# Side-chain replacements in a minibinder against an HPF/RaiA family protein

The target was the HPF/RaiA family ribosome-associated protein from a Pseudobdellovibrionaceae bacterium.

Target sequence: MVKVIFKNLEKSEMVSEIVQEKVSHVLAKFPELEGANATVSVEMENSPIHAGKDDFRVKLVVTNRRFKPLVLQKEGPNLYQAAAILSDRLFEVLHRSLEKKRDQRRHSQRRWQTVLPQVG

Starting binder sequence: SNEAQKEFMKRFAEEARANPLLREDFVLAALDYPPKEVLEKARSLVREVLEEAGEEKLKEKALKRIDEALRQQ

Predicted structure:
């Protein structure tokens, strides 16, 4: 479930759908996060009068019963790019974290296999 | 589906008409729809919205990028 909150911006259905789609798409690639909840806050760092500046911010908090909360924050010149940057970073962080866990299990299991007898 | 993606773009066009802060977002969303049929519809919506808004520089950039994407299909 991805929830979107607008802090100092008018609520936008289209921005909510974009953010929800990008974040949920990434989360779906990691079955280990089954049942995770994600909250994204969307805001402008400056007044809305400064539209078109590089001051849009998205902050993500992902919670799951099995893992410590993951917190990410990214900025961009518009909400679309900020959300895209956030989703790319989310994928990178999750991929690295989960591949590290998988490698640790494979390394432990293969410790006995690295001492193979030489056969002729 | 193509029809759902076209409806998404139509809804976004209405928001972009009403909210100048979302016009660049609207353009970038249009570039994320790789099916040719959807991208062609998005092109017409982008042109219409940005012409009505007087966003000539953004329109020129957006249509150039959309046309390039269409050629690569």
């Amino acid at each position: 479930m991805v929830k979107v909150i607008f802090k100092n911006l008018e609520k936008s259905e289209m921005v909510s759908e974009i953010v929800q789609e990008k974040v949920s798409h990434v989360l779906a690639k990691f079955p280990e996060l089954e049942g995770a909840n994600a909250t994204v806050s969307v805001e402008m760092e400056n007044s809305p009068i400064h539209a078109g500046k590089d001051d849009f911010r998205v902050k993500l908090v992902v919670t799951n019963r099995r893992f410590k909360p993951l917190v990410l924050q990214k900025e961009g010149p518009n909400l679309y790019q900020a959300a895209a940057i956030l989703s790319d970073r989310l994928f990178e962080v999750l991929h690295r974290s989960l591949e590290k866990k998988r490698d640790q299990r494979r390394h432990s299991q293969r410790r006995w296999q690295t001492v193979l007898p030489q056969v002729g | 589906s193509n029809e759902a993606q076209k409806e998404f773009m139509k809804r976004f066009a209405e928001e972009a008409r009403a909210n100048p802060l979302l016009r660049e977002d609207f353009v970038l969303a249009a570039l994320d729809y790789p099916p040719k049929e959807v991208l062609e519809k998005a092109r017409s919506l982008v042109r219409e919205v940005l012409e009505e808004a007087g966003e000539e520089k953004l329109k020129e950039k957006a249509l150039k990028r959309i046309d390039e994407a269409l050629r690569q299909q």

Nothing was measured in the laboratory; all structures and outcomes were computed predictions.

## Trial 1: Leu28Ser

Leu28, in the binder's second helix, rested against target Tyr80 and Gln81. Per the model, Leu28Ser probably left affinity about unchanged. Serine still touched Tyr80 and hydrogen-bonded to target Asn78 and Gln81, while binder Arg11 lost its salt bridge to target Glu13. Gains and losses may have balanced. The starting design remained the template, the best design so far and the basis for further replacements.

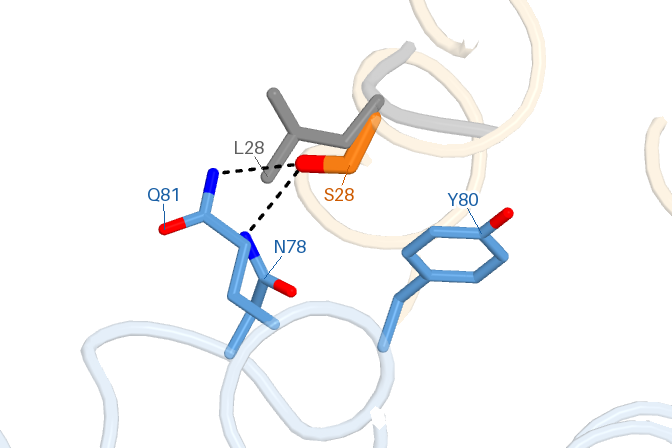
Leu28Ser near target Asn78, Tyr80 and Gln81, with the old side chain overlaid in gray, the new in orange and target residues in blue. In every panel, a dashed line is a polar contact in that particular model; a bond that most other predictions lack is treated as absent in the text.

## Trial 2: Asp25Gln and Leu28Ile

Both replacements lay in the second helix, where Asp25 hydrogen-bonded to the backbone of target Leu79 and Leu28 touched target Tyr80 and Gln81. For the Asp25Gln/Leu28Ile variant, predicted affinity fell far below the template's. No reliable binding arrangement emerged, and neither replacement could be blamed separately.

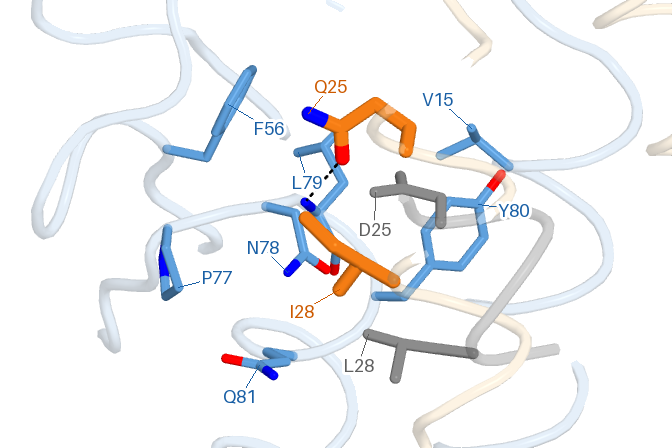
Asp25Gln and Leu28Ile near target Asn78, Leu79, Tyr80 and Gln81.

## Trial 3: Asp25His and Asp32Trp

Asp25His changed the residue facing target Asn78, Leu79 and Tyr80. Asp32Trp, further along the helix, replaced a salt-bridge partner of target Lys22 that also hydrogen-bonded to Tyr80. As modelled, this variant may well have bound far less tightly than the template. Its placement was uncertain; either bulky ring could have disrupted the polar contacts.

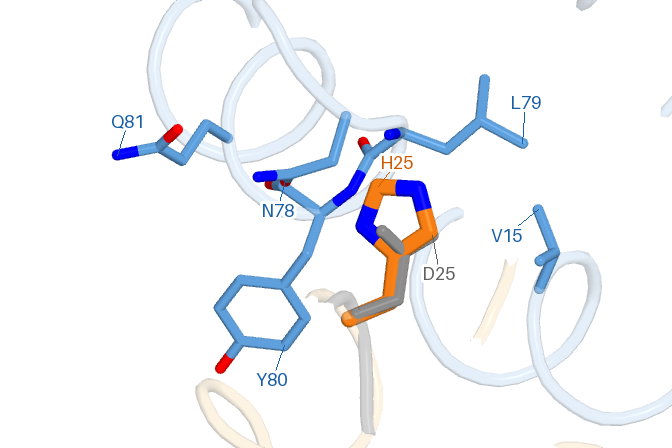
Asp25His, overlaid on the earlier complex, near target Asn78, Leu79 and Tyr80.

## Trial 4: Asp25Ser and Glu56Asp

Binder Asp25 lay against target Asn78, Leu79 and Tyr80, whereas Glu56, in the fourth helix, had no consistent target contact. Per the model, Asp25Ser with Glu56Asp probably boosted affinity greatly, and the variant became the template.

Ser25 hydrogen-bonded to the backbones of both Leu79 and Tyr80, while Asp56 still lacked a steady partner. A small, neutral hydroxyl plausibly suited this site because it costs less to remove from water than a carboxylate, although neither replacement was tested alone.

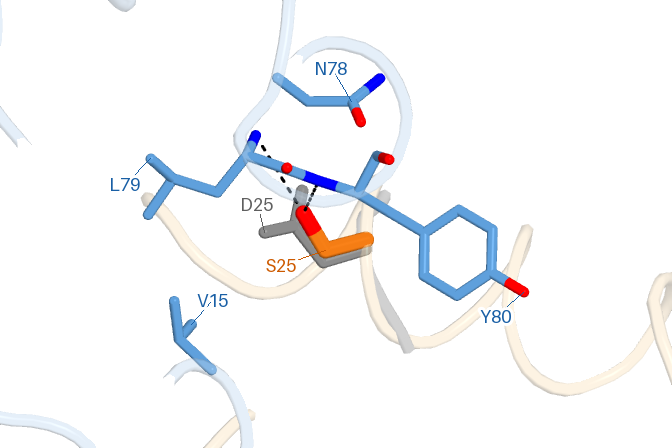
Asp25Ser near target Val15, Asn78, Leu79 and Tyr80.

## Trial 5: Glu24Gly

Glu24, in the binder's second helix, leaned on target Asn78. For the Glu24Gly variant, predicted affinity dropped sharply relative to the template. Glycine scarcely reached Asn78, and its flexibility may also have loosened a helix that presented several interface residues.

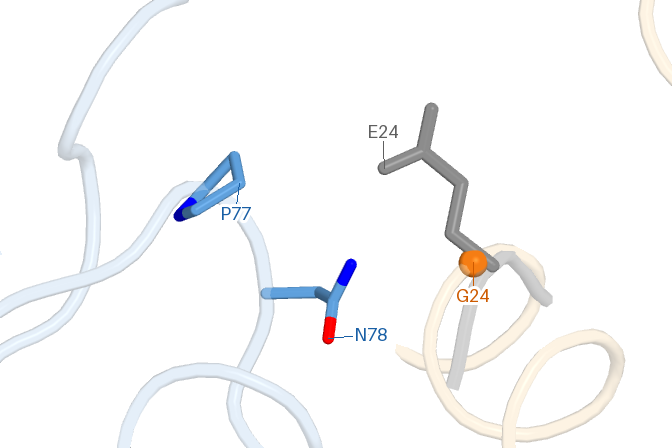
Glu24Gly beside target Pro77 and Asn78.

## Trial 6: Ser25Phe

Binder Ser25 hydrogen-bonded to the target backbone at Leu79 and Tyr80. As modelled, the Ser25Phe variant may well have bound much less tightly than the template. The ring contacted target Val15, Ile18, Leu79 and Tyr80, but the hydrogen bonds vanished and binder Glu24 left target Asn78. Added hydrophobic contact apparently could not replace a close polar fit.

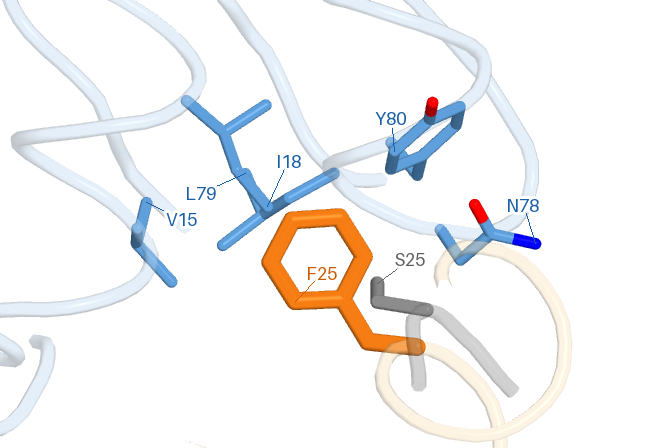
Ser25Phe among target Val15, Ile18, Leu79 and Tyr80.

## Trial 7: Glu15Lys and Leu28Glu

Glu15, in the binder's first helix, hydrogen-bonded to target Ser12 and the backbones of Glu13 and Met14; binder Leu28 touched target Tyr80 and Gln81. Per the model, Glu15Lys with Leu28Glu probably lowered affinity greatly. The binder could not be placed reliably. Lysine's inability to accept hydrogen bonds offered one explanation, though this pair did not separate the effects.

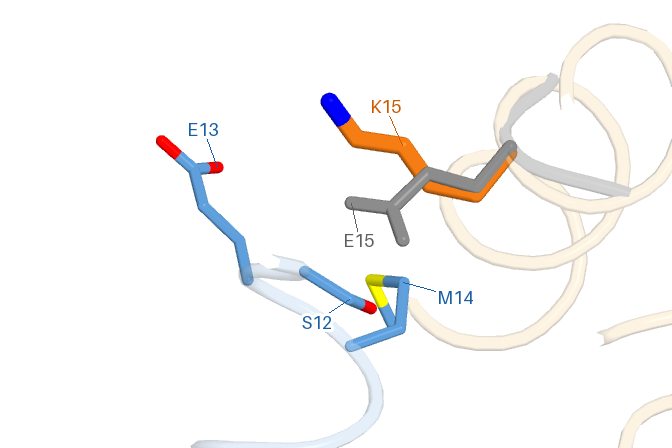
Glu15Lys, overlaid on the earlier complex, near target Ser12, Glu13 and Met14.

## Trial 8: Asn19Met

Asn19, in the loop between the binder's first two helices, only grazed target Glu10. For the Asn19Met variant, predicted affinity rose above the template's, and the replacement was carried forward. Methionine settled against Glu10, probably because its longer, flexible side chain could reach that residue's nonpolar portion.

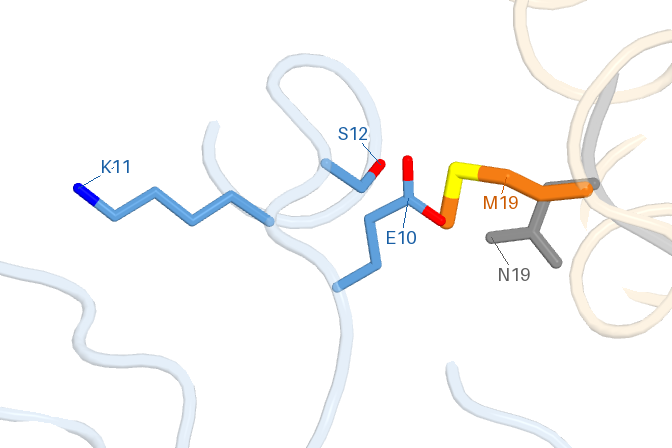
Asn19Met beside target Glu10, Lys11 and Ser12.

## Trial 9: Met19Asp

In the binder's loop, Met19 now rested on target Glu10. The Met19Asp variant may well have bound far less tightly than the template, according to the prediction. No dependable complex emerged. Aspartate presumably gave up methionine's reach while bringing a negative charge near Glu10.

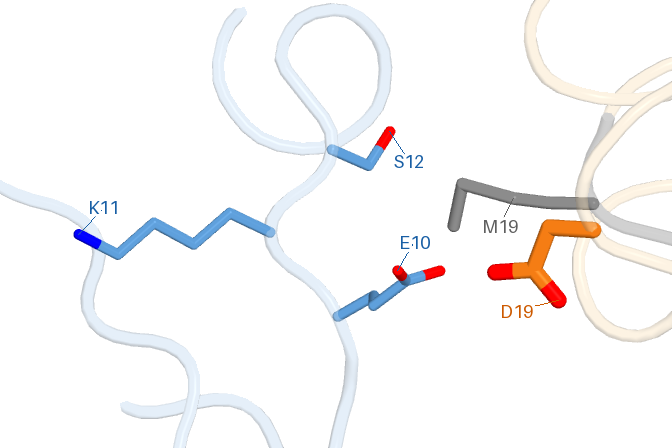
Met19Asp beside target Glu10, Lys11 and Ser12.

## Trial 10: Glu15Lys

Binder Glu15 hydrogen-bonded to target Ser12 and the adjoining backbone, yet lay near the like charge of target Glu13. Per the model, Glu15Lys alone probably reduced affinity severely. The binding geometry was unresolved, but the result suggested that glutamate's hydrogen bonds outweighed any attraction between lysine and Glu13.

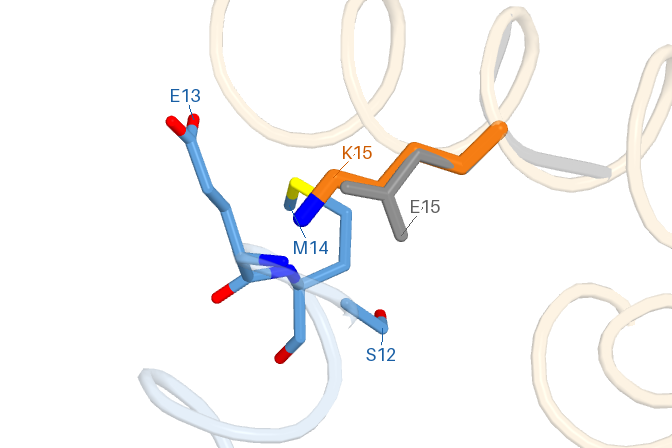
Glu15Lys, superimposed on the earlier complex, with target Ser12, Glu13 and Met14.

## Trial 11: Leu21Asn

Leu21, early in the binder's second helix, contacted Phe56 on a target strand. For the Leu21Asn variant, predicted affinity fell steeply relative to the template. No trustworthy placement was found. A polar amide was probably a poor substitute for leucine against an aromatic ring.

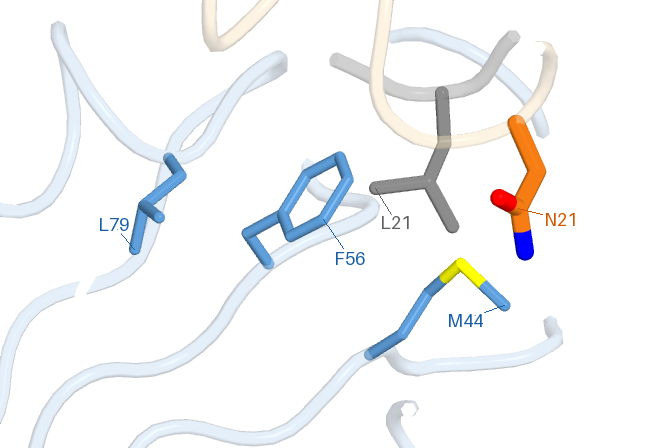
Leu21Asn near target Met44, Phe56 and Leu79.

## Trial 12: Leu21Ile and Ala29Leu

From the binder's second helix, Leu21 touched target Phe56 and Ala29 touched target Tyr80. As computed, the Leu21Ile/Ala29Leu variant may well have bound less tightly than the template.

Ile21 reached target Leu9 as well as Phe56, and Leu29 stayed on Tyr80, but the binder shifted. Its Gln5 and Phe8 met target Leu116 and Glu17, respectively, while its Asp32 lost packing against Tyr80. Either isoleucine's branching or the extra bulk at position 29 could have caused the movement.

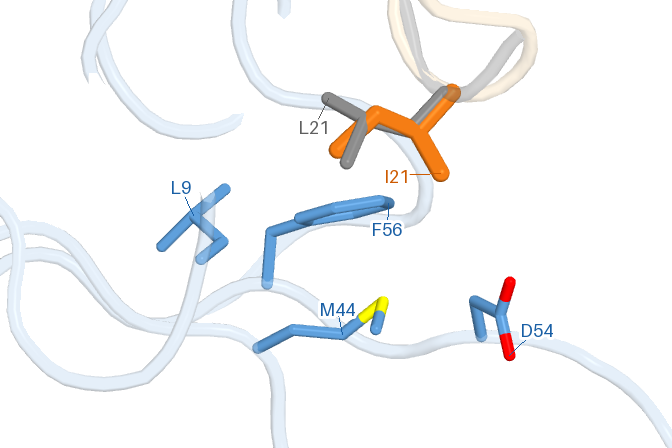
Leu21Ile, with the old binder overlaid, near target Leu9, Met44 and Phe56.

## Trial 13: Leu21Tyr and Leu28Ser

Binder Leu21 lay against target Phe56, and binder Leu28 against target Tyr80 and Gln81. Per the model, Leu21Tyr with Leu28Ser probably raised affinity, and both replacements entered the template.

Tyr21 contacted target Leu9, Phe56 and Leu79 and hydrogen-bonded to the Glu10 backbone, while Ser28 hydrogen-bonded to target Asn78 and Gln81. Binder Met19 and Leu22 gained contact with target Ser12, and binder Ser25 moved its packing from Tyr80 to Asn78. Since Leu28Ser had been neutral earlier, tyrosine's ring and hydroxyl were the likelier source of improvement, though that comparison involved a different template.

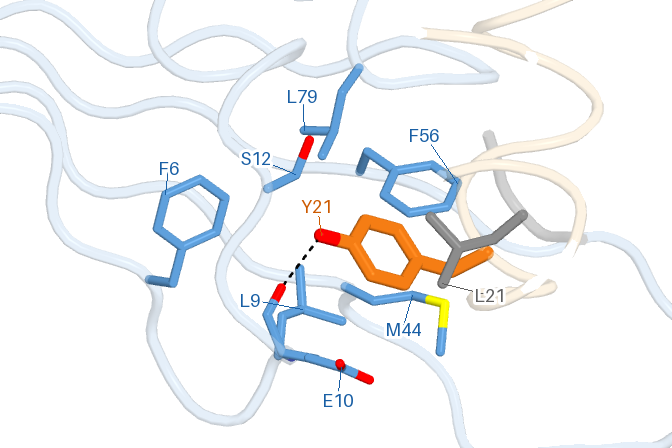
Leu21Tyr among target Leu9, Glu10, Phe56 and Leu79.

## Trial 14: Leu22Ala

Leu22, in the binder's second helix, touched target Ser12. For the Leu22Ala variant, predicted affinity declined relative to the template. Alanine made no lasting target contact, and binder Arg11 lost its salt bridge to target Glu13. Binder Tyr21 reached target Met44 and binder Asp32 paired with target Lys22, but these gains apparently did not compensate.

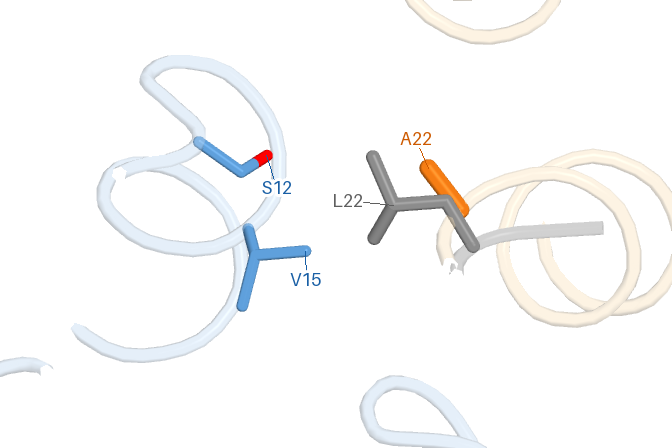
Leu22Ala beside target Ser12 and Val15.

## Trial 15: Leu22Phe

Leu22Phe put an aromatic ring where the binder's leucine met target Ser12. As modelled, this variant may well have bound much less tightly than the template. Phenylalanine touched target Ser12, Val15 and Leu79, but binder Met19 lost Ser12 and binder Tyr21 lost its hydrogen bond to target Glu10. The ring seemed to gain contacts at its neighbors' expense.

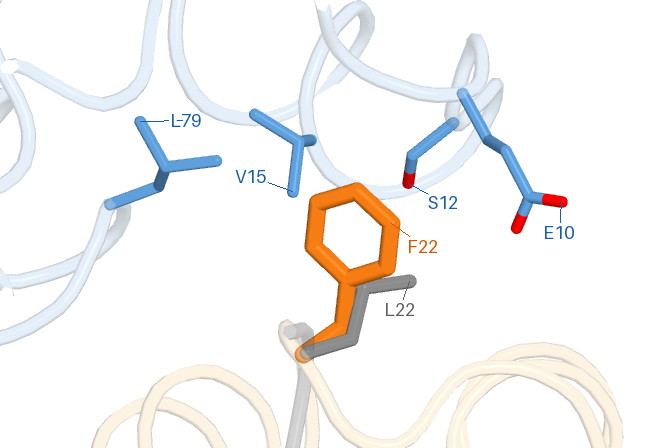
Leu22Phe near target Glu10, Ser12, Val15 and Leu79.

## Trial 16: Glu15Tyr and Leu22Met

Binder Glu15 and Leu22 both touched target Ser12, with the glutamate also hydrogen-bonding there and to the adjacent backbone. Per the model, Glu15Tyr with Leu22Met probably weakened affinity greatly. Tyr15 merely rested on target Met14, Met22 contacted target Met14 and Val15, and binder Arg11 lost its pairing with target Glu13. The missing hydrogen bonds were a likely cause, although methionine may have contributed.

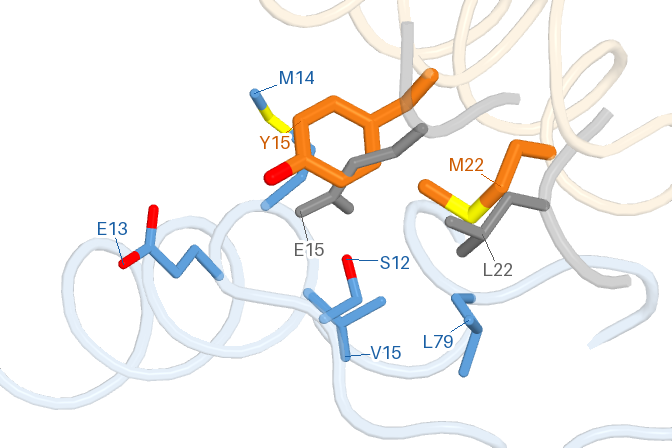
Glu15Tyr and Leu22Met near target Ser12, Glu13, Met14 and Val15.

## Trial 17: Glu15Ile and Asp32Glu

Binder Glu15 hydrogen-bonded to the target segment from Ser12 to Met14, and binder Asp32 to target Tyr80. For the Glu15Ile/Asp32Glu variant, predicted affinity fell far below the template's. The complex was too uncertain for contacts to be assigned. Isoleucine's lack of a polar group may have mattered most, but the longer acid was not tested separately.

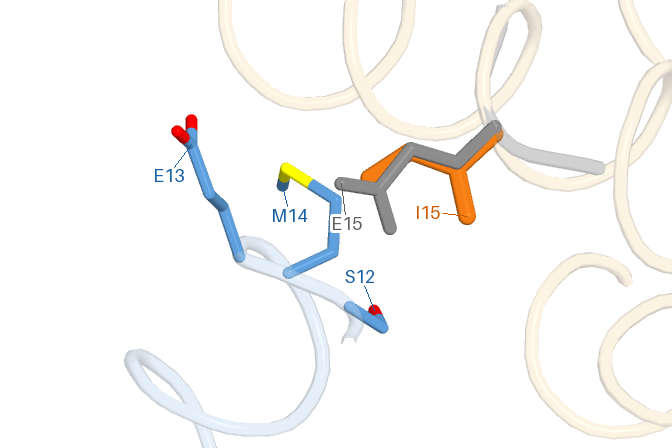
Glu15Ile, overlaid on the earlier complex, near target Ser12, Glu13 and Met14.

## Trial 18: Glu15Lys

In the template carrying Tyr21 and Ser28, Glu15 still hydrogen-bonded to target Ser12 and the backbones of Glu13 and Met14. Taken alone, the Glu15Lys variant was predicted to bind, in all likelihood, far less tightly. Lysine touched only Met14, while binder Arg11 lost its salt bridge to Glu13 and binder Leu22 left Ser12. This supported the inference that glutamate capped the start of the target helix, accepting hydrogen bonds from exposed backbone amides.

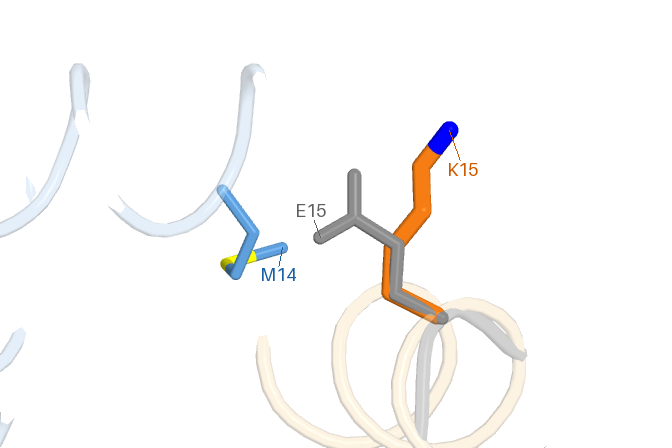
Glu15Lys, with the old binder overlaid, beside target Met14.

## The design with Asn19Met, Leu21Tyr, Asp25Ser, Leu28Ser and Glu56Asp

The best design arose in trial 13 and was predicted to bind far more tightly than the starting binder, with a confidently modelled interface.

Final binder sequence: SNEAQKEFMKRFAEEARAMPYLRESFVSAALDYPPKEVLEKARSLVREVLEEAGEDKLKEKALKRIDEALRQQ

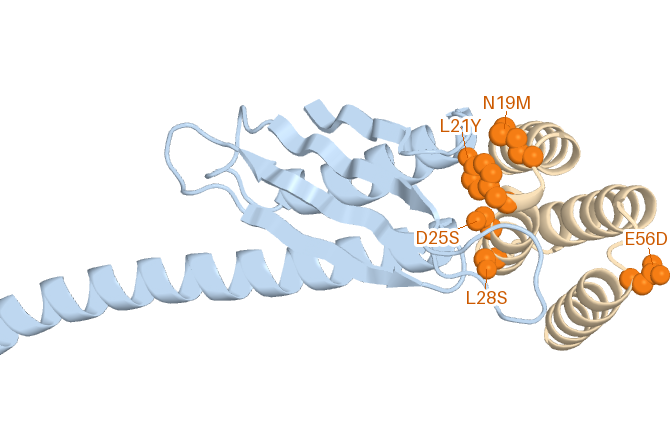
The whole final complex, with the target pale blue, the binder pale orange and side chains differing from the start as orange spheres.

## What the predictions favored

Around target Ser12 to Met14, the predictions favored a hydrogen-bond acceptor at binder position 15: every variant lacking this glutamate fared far worse. Nearby, binder Phe8 and Phe12 covered target Met14 and Ile18, and binder Arg11 paired with target Glu13 and Glu17, although these three were never varied.

Toward target Leu9, Glu10 and Phe56, the preferred binder residues were methionine at 19 and tyrosine at 21, both offering reach and nonpolar surface; short polar residues fared worse at each. Position 22 favored leucine's intermediate size over alanine or phenylalanine.

Along target Asn78 to Gln81, the predictions favored a small hydrogen-bonding serine at binder position 25, with Glu24, Ala29 and Asp32 retained, though the last two were changed only in pairs. Position 28 accepted leucine or serine. Overall, the predictions argued against glycine at 24, large residues at 25, and bulk that added contacts at the cost of hydrogen bonds to the target backbone.